The site on the bacterial ribonuclease P protein component posed a problem of mixed chemistry. Nonpolar side chains from a helix and the adjoining strands lay among arginines, glutamates and threonines, so a binder had to cover a greasy patch while accommodating the charged and polar groups around it.

Target sequence: MPRRARLGRGTELTACWEEGRKLRTPSLDLAWRANQAGHPRLGIVVPRFQQTAVARNRLRRRLREVLRRGPLHTLPPVDLVVRAKRTAYAASFAVLRAELTEATARIA

Starting sequence of the 69-residue helical minibinder: MDDESFDRYAREIAEYLREKGKKSPELRRLLAEARAEGLDLVEAKFALMDYGISYKALNILDEIAEEAQ

Structure prediction before any mutation:
Amino acid sequence: MPRRARLGRGTELTACWEEGRKLRTPSLDLAWRANQAGHPRLGIVVPRFQQTAVARNRLRRRLREVLRRGPLHTLPPVDLVVRAKRTAYAASFAVLRAELTEATARIA
Amino acid sequence: MDDESFDRYAREIAEYLREKGKKSPELRRLLAEARAEGLDLVEAKFALMDYGISYKALNILDEIAEEAQ
Repeated sequence: MPRRARLGRGTELTACWEEGRKLRTPSLDLAWRANQAGHPRLGIVVPRFQQTAVARNRLRRRLREVLRRGPLHTLPPVDLVVRAKRTAYAASFAVLRAELTEATARIA
Repeated sequence: MDDESFDRYAREIAEYLREKGKKSPELRRLLAEARAEGLDLVEAKFALMDYGISYKALNILDEIAEEAQ
């Protein structure tokens, strides 16, 4: 069964957002900070933006998949929060993958 | 929780935080009610940041939630 590296507590997620280093892409806002867990931990925030629950869950799933396929394996032990902008709902999978790959390479 | 209920609670919480900027029995009751109806605190805090609520004011919600556990 695939292991999922999720930020476990909401307070850790919002603390990473508040205290972490920021990085922006056309579709996403990112915040990250070194952690003591010894492995990457990921938080994904998909604002409602008047989108359906189906669309929100699909976008959340796509972001998880992009992160799982690449960045999760190459990131140092950081907490990373990825927050979708409104434009992320219209972005293709390839666009999200390219943006996250480039952004997370700057963390590594 | 549906979008209308979420927006209503977020707006009410924002109003209290703007006016009071501190813990109060009213804010504690409002947050407890919203959470009982399924308000996710992380989601709410991000919406409140979009409304212009400061990170300092949002810490009040964390404190209330920790006290209520």

All structures and all shifts in binding described here were computational predictions, and none was confirmed by measurement. Each variant was made from, and compared with, the parent sequence, meaning the best design up to that point.

## Variant 1: D3→Y

The D3→Y variant's predicted grip on the target was looser than before. In binder helix 1, D3 had formed a salt bridge with target R48, whereas tyrosine rested against target Q50. The bulky, neutral ring was apparently a poorer match for this basic loop. The change was discarded.

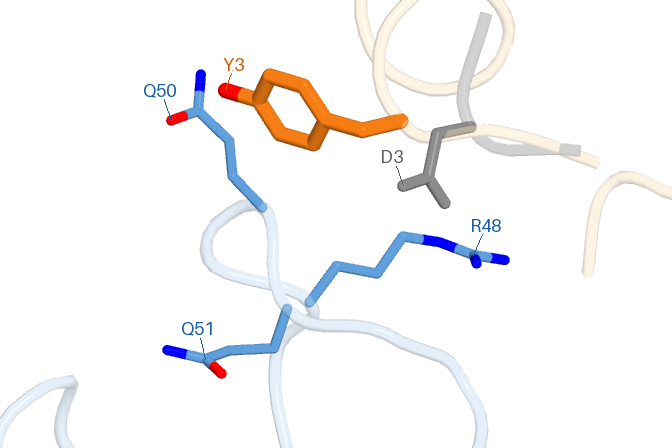
D3→Y beside target R48, Q50 and Q51, with the old side chain in gray, the new one in orange and target residues in blue. In every panel, a dashed line is a polar contact in that particular model; the text counts only contacts that most of the models share.

## Variant 2: F46→W

F46→W was predicted to strongly disfavor complex formation. F46, in binder helix 3, had nestled among target L13, W17, V45 and R83, but with tryptophan no reliable bound arrangement emerged. The larger indole may not have fitted this mostly nonpolar hollow, and the parent sequence stood.

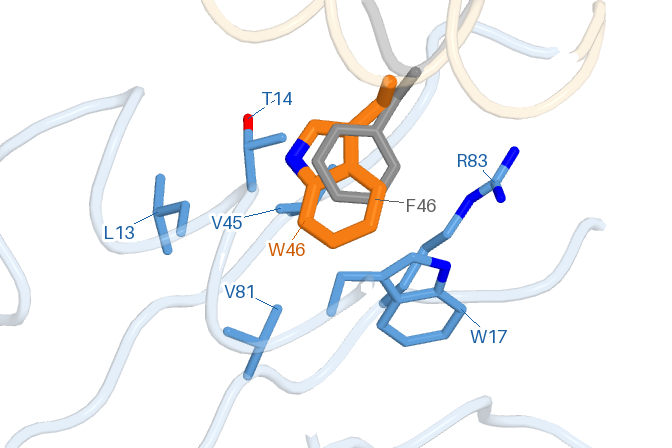
F46→W among target L13, T14, W17, V45, V81 and R83.

## Variant 3: D3→E, V42→M, M49→I

When D3→E, V42→M and M49→I were made, predicted binding was much poorer. D3 had paired with target R48, while V42 and M49 in binder helix 3 had covered target L13 and W17, respectively. The variant could not be placed with confidence. Each change preserved charge or nonpolar character, suggesting a problem of shape, but none could be blamed individually and none was kept.

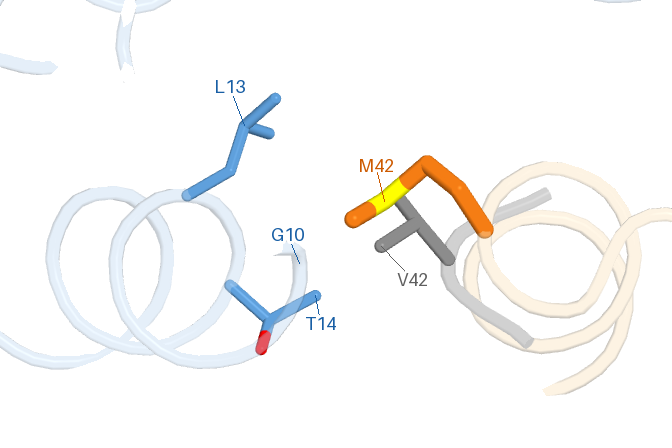
V42→M near target G10, L13 and T14.

## Variant 4: F6→Q

The F6→Q variant's modelled grip was tighter than before. F6 in binder helix 1 had lain against target R48, which glutamine only grazed. Binder D3 exchanged its salt bridge to target R48 for contact with target F49 and Q50, and binder D40 gained a salt bridge to target R56. The benefit may have come from this wider rearrangement. The variant became the parent sequence.

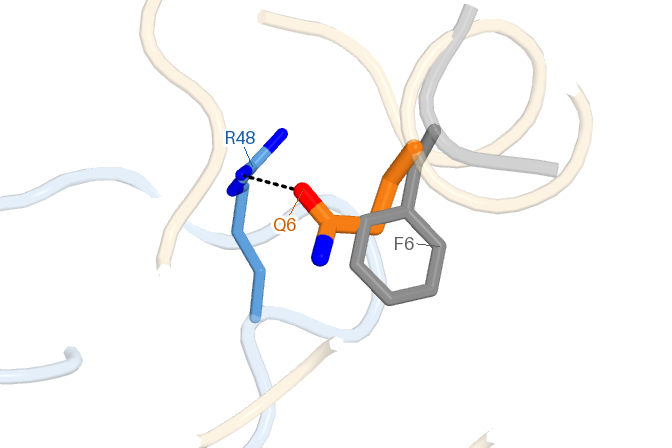
F6→Q beside target R48, with the old binder superimposed on the new pose.

## Variant 5: E43→N

E43→N was computed to weigh heavily against complex formation. E43 in binder helix 3 had formed salt bridges with target R48 and R56, hydrogen-bonded to the R48 backbone and touched target P47. The shorter, neutral asparagine only skimmed this region, and hydrogen bonds from binder S54 and N59 to target E18 and T11 also disappeared. Nothing seemed to offset these losses here, and E43 was retained.

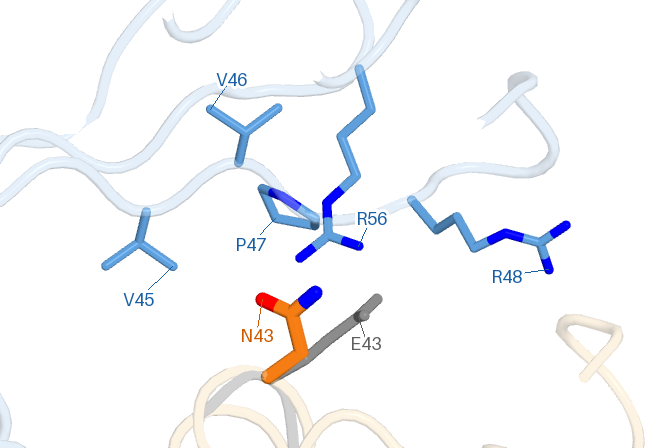
E43→N near target V45, V46, P47, R48 and R56.

## Variant 6: Y55→L

With Y55→L, binding was expected to be far poorer. Y55 in binder helix 4 had stretched across target T14, A15, E18 and E19, hydrogen-bonding to E19 and, through its backbone, to E18. The leucine variant gave no dependable model of the complex, plausibly for want of the broad ring and its hydroxyl. The change was dropped.

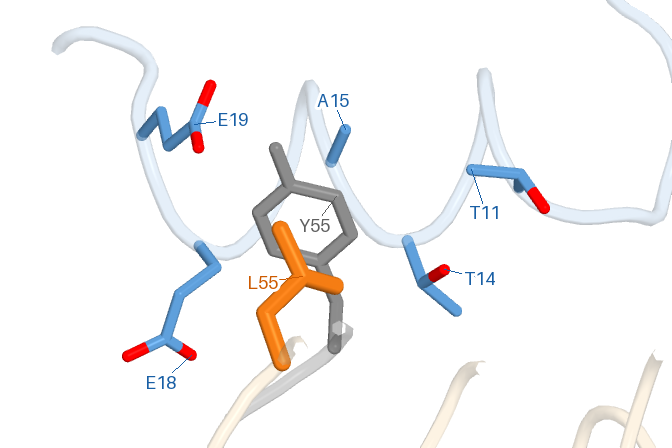
Y55→L against target T11, T14, A15, E18 and E19.

## Variant 7: D2→S

The D2→S variant's predicted grip was about as tight as before. D2, in the binder's N-terminal loop, had merely brushed target R48, and serine made no lasting contact, so there was probably little to lose. The parent sequence was unchanged.

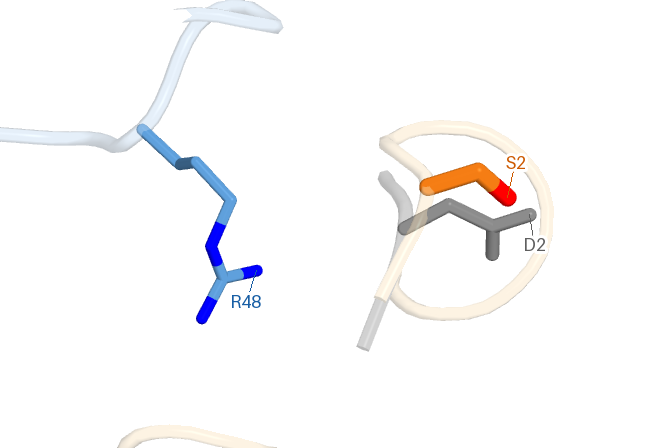
D2→S near target R48.

## Variant 8: K45→M

K45→M was predicted to disfavor complex formation by a wide margin. K45 in binder helix 3 had touched target T14 and hydrogen-bonded to the backbone of target R9. Methionine lay along target G10, T11 and T14 without that bond. Binder D62 gained a salt bridge to target R9, but binder D3, V42 and S54 lost interactions with target F49, R9 and E18, respectively. The losses may have outweighed the gains in this background, and K45 stayed.

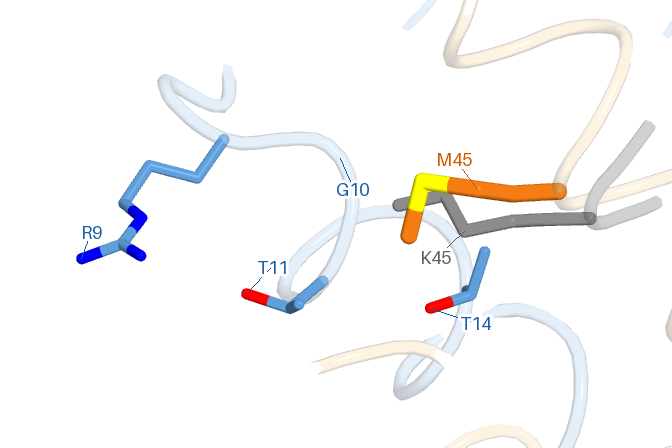
K45→M beside target R9, G10, T11 and T14.

## Variant 9: D2→S, Q6→F, E12→K, K45→M

When D2→S, Q6→F, E12→K and K45→M were combined, predicted binding was better. The restored F6 leaned on target R48, S2 scarcely reached it, and M45 again covered target G10, T11 and T14. Binder D3 regained its salt bridge to target R48 and binder D62 paired with target R9, while binder D40 lost target R56. Position 12 in binder helix 1 made no steady contact as either residue.

Because K45→M alone had fared badly and removing F6 had earlier helped, the effects appeared to depend on context, and no single change could be credited. All four entered the parent sequence.

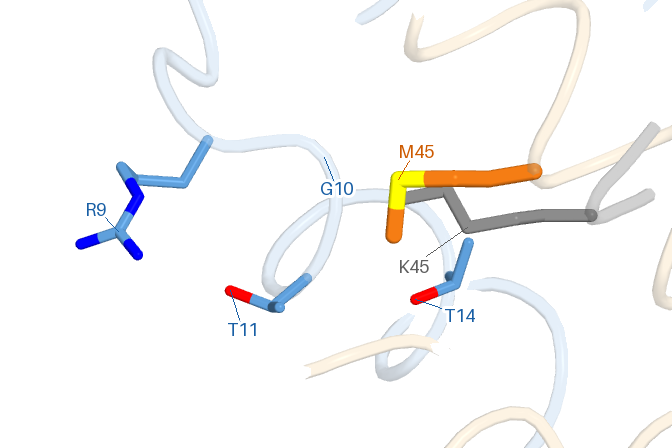
K45→M with target R9, G10, T11 and T14.

## Variant 10: E43→N

On the new parent sequence, the E43→N variant's computed grip was much looser than before. Asparagine hydrogen-bonded to the backbone of target V46 but gave up the salt bridges to target R48 and R56, and binder M49 lost contact with target W17. The new bond was apparently insufficient here, and the change was set aside.

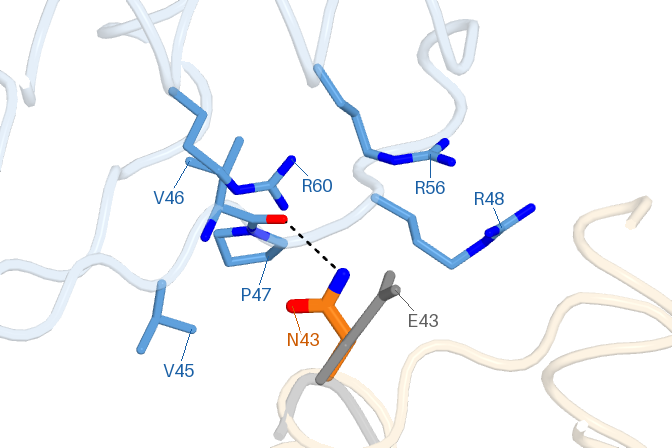
E43→N among target V45, V46, P47, R48, R56 and R60.

## Variant 11: K20→G, E43→N, Y51→M

Together, K20→G, E43→N and Y51→M were predicted to favor complex formation. N43 again traded the arginine salt bridges for a hydrogen bond to the backbone of target V46. Binder D62 lost its pairing with target R9 and settled against target G10, bonding to its backbone.

Neither binder position 20, in a loop, nor position 51, in helix 3, steadily touched the target before or after. Yet only these changes separated this variant from the previous one, so one or both made the difference, in a way the contacts did not explain. All three were carried forward.

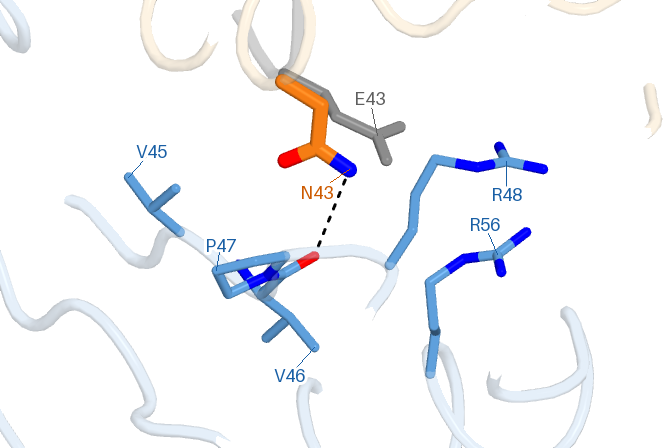
E43→N alongside target V45, V46, P47, R48 and R56.

## Variant 12: N43→E, M45→K, Y55→F

The variant carrying N43→E, M45→K and Y55→F had a far looser predicted grip. E43 recovered the salt bridges to target R48 and R56. However, K45 kept only target T14 of methionine's partners, F55 lacked the hydroxyl that had bonded to target E19, and binder D62 lost its bond to target G10. A weaker fit along the target helix may have outweighed the restored charge pairs. The parent sequence was kept.

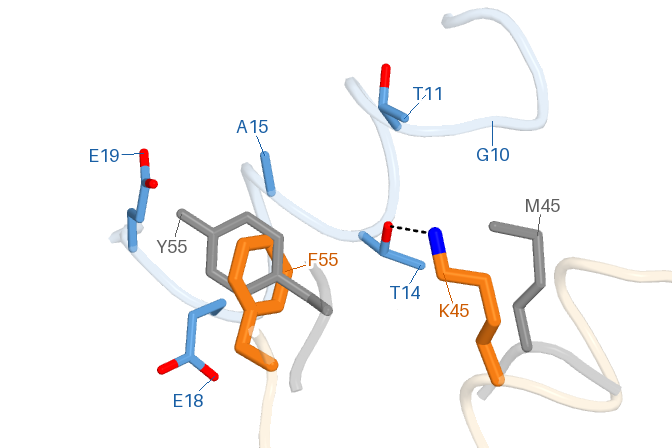
Y55→F and M45→K along target G10, T11, T14, A15, E18 and E19.

## Variant 13: M45→K, D50→E, Y55→F

With M45→K, D50→E and Y55→F, binding was expected to be much poorer. M45 and Y55 had lined the target helix, and D50 in binder helix 3 had formed a salt bridge with target R83. No trustworthy pose remained. Two changes were shared with the previous variant, making them suspects, although the longer acid could also have contributed. None was adopted.

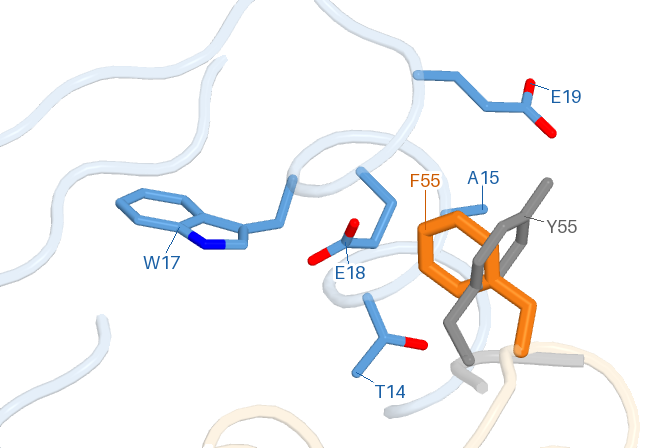
Y55→F near target T14, A15, W17, E18 and E19, with the variant superimposed on the parent's pose.

## Variant 14: D3→E, F46→L, E63→D

D3→E, F46→L and E63→D were computed to strongly disfavor complex formation, and the binder's position became uncertain. D3 had paired with target R48 and F46 had filled the hollow by target L13 and W17, whereas E63 in binder helix 4 had no steady partner. Leucine may have underfilled the hollow, but its effect was not isolated. The changes were discarded.

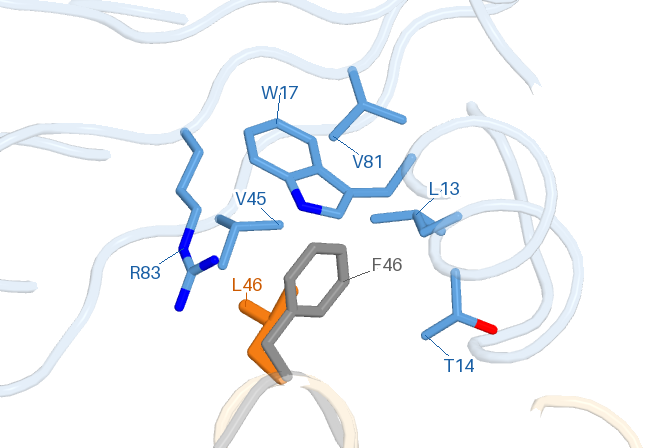
F46→L among target L13, T14, W17, V45, V81 and R83, with the variant overlaid on the parent's pose.

## Variant 15: F46→E, D50→E, Y55→A

When F46→E, D50→E and Y55→A were made, modelled binding was far poorer, with no convincing complex. The changes removed the rings that had met target W17 and A15, respectively, and lengthened the partner of target R83. Burying a carboxylate among nonpolar groups was probably costly, as was uncovering the target helix. The parent sequence stood.

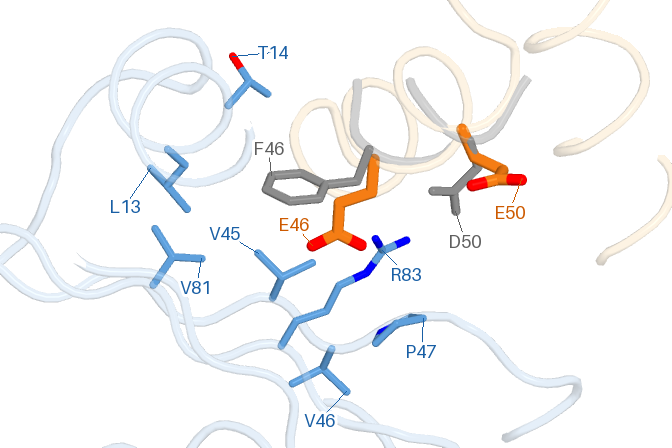
F46→E and D50→E near target L13, V45, V81 and R83, with the variant placed on the parent's pose.

## Variant 16: D62→H

The D62→H variant's predicted grip was looser than before. D62 in binder helix 4 had hydrogen-bonded to the backbone of target G10 and T11 and to the T11 side chain. Histidine touched target R9 and T11 without those bonds, and binder N59 lost contact with target T11. A small carboxylate probably better suited the exposed backbone amides at the start of the target helix. D62 was retained.

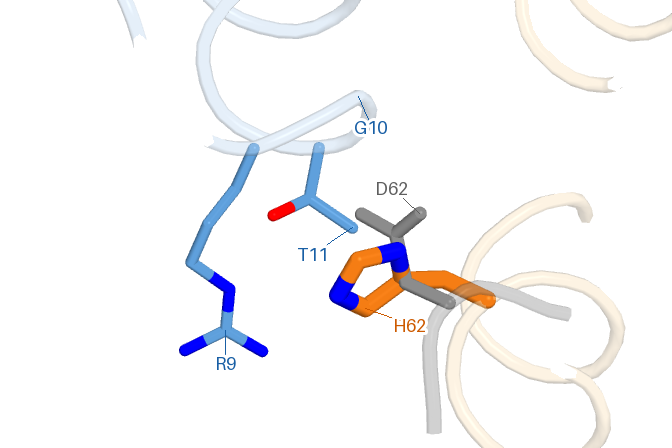
D62→H beside target R9, G10 and T11.

## Variant 17: M45→L, F46→W, Y55→V

M45→L, F46→W and Y55→V were predicted to greatly hinder complex formation. The original residues had covered the target helix from G10 to E19 and the adjoining hollow, and the variant had no reliable placement. This agreed with the earlier single changes that enlarged F46 or removed the Y55 ring, although the share of each was unknown. None was kept.

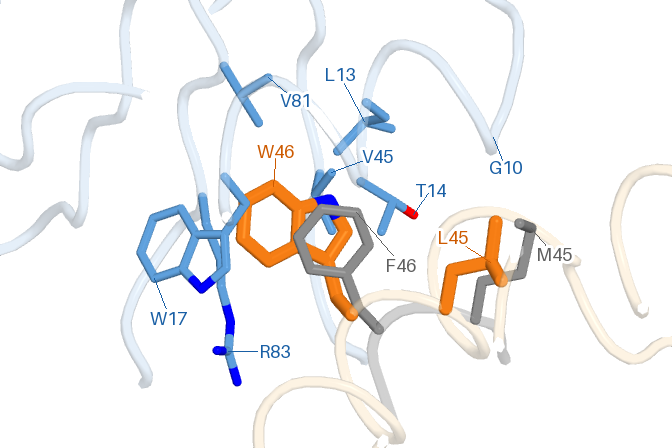
F46→W and M45→L among target G10, L13, T14, W17, V45, V81 and R83.

## Variant 18: N43→L, F46→S, D50→S

With N43→L, F46→S and D50→S, binding was expected to be much poorer, and no pose could be assigned confidently. A leucine side chain could not hydrogen-bond to target V46, and the serines offered neither a ring for the hollow nor a charge for target R83. Any of these losses could have contributed, and the parent sequence remained.

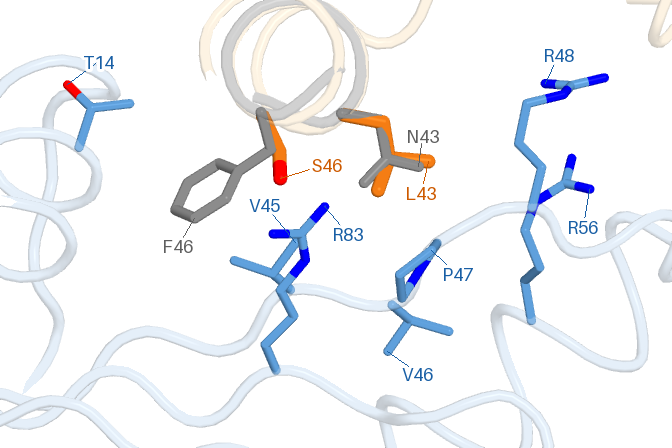
F46→S and N43→L near target T14, V45, V46, R48, R56 and R83, with the variant superimposed on the parent's pose.

## The final design and what the predictions favored

Variant 11 was the best overall, with predicted binding far better than that of the starting design. Its net changes were D2→S, E12→K, K20→G, E43→N, K45→M and Y51→M.

Final sequence: MSDESFDRYARKIAEYLREGGKKSPELRRLLAEARAEGLDLVNAMFALMDMGISYKALNILDEIAEEAQ

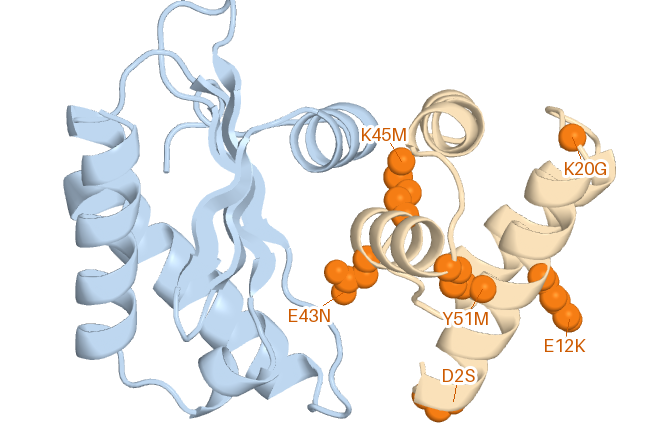
The final complex, with the target in pale blue, the binder in pale orange and side chains that differ from the start as orange spheres.

The predictions favored an interface built on two aromatic binder residues: phenylalanine at 46, in the hollow lined by target L13, T14, W17, V45 and R83, and tyrosine at 55, lying along the target helix and bonding to target E19. Methionines at binder positions 45 and 49 extended this nonpolar cover. Around it, binder D3, D40, D50 and E66 paired with target R48, R60, R83 and R9, respectively, and binder F6 rested on target R48. Short polar side chains engaged the target backbone, with binder D62 at target G10 and T11 and binder N43 at target V46.

M45 and N43 were favored only alongside other changes, some away from the interface, and each was strongly disfavored when introduced alone. The single changes argued against tryptophan at binder position 46, leucine at 55, tyrosine at 3 and histidine at 62. More broadly, the predictions favored leaving F46 and Y55 intact, since every variant that replaced either was expected to bind far more poorly.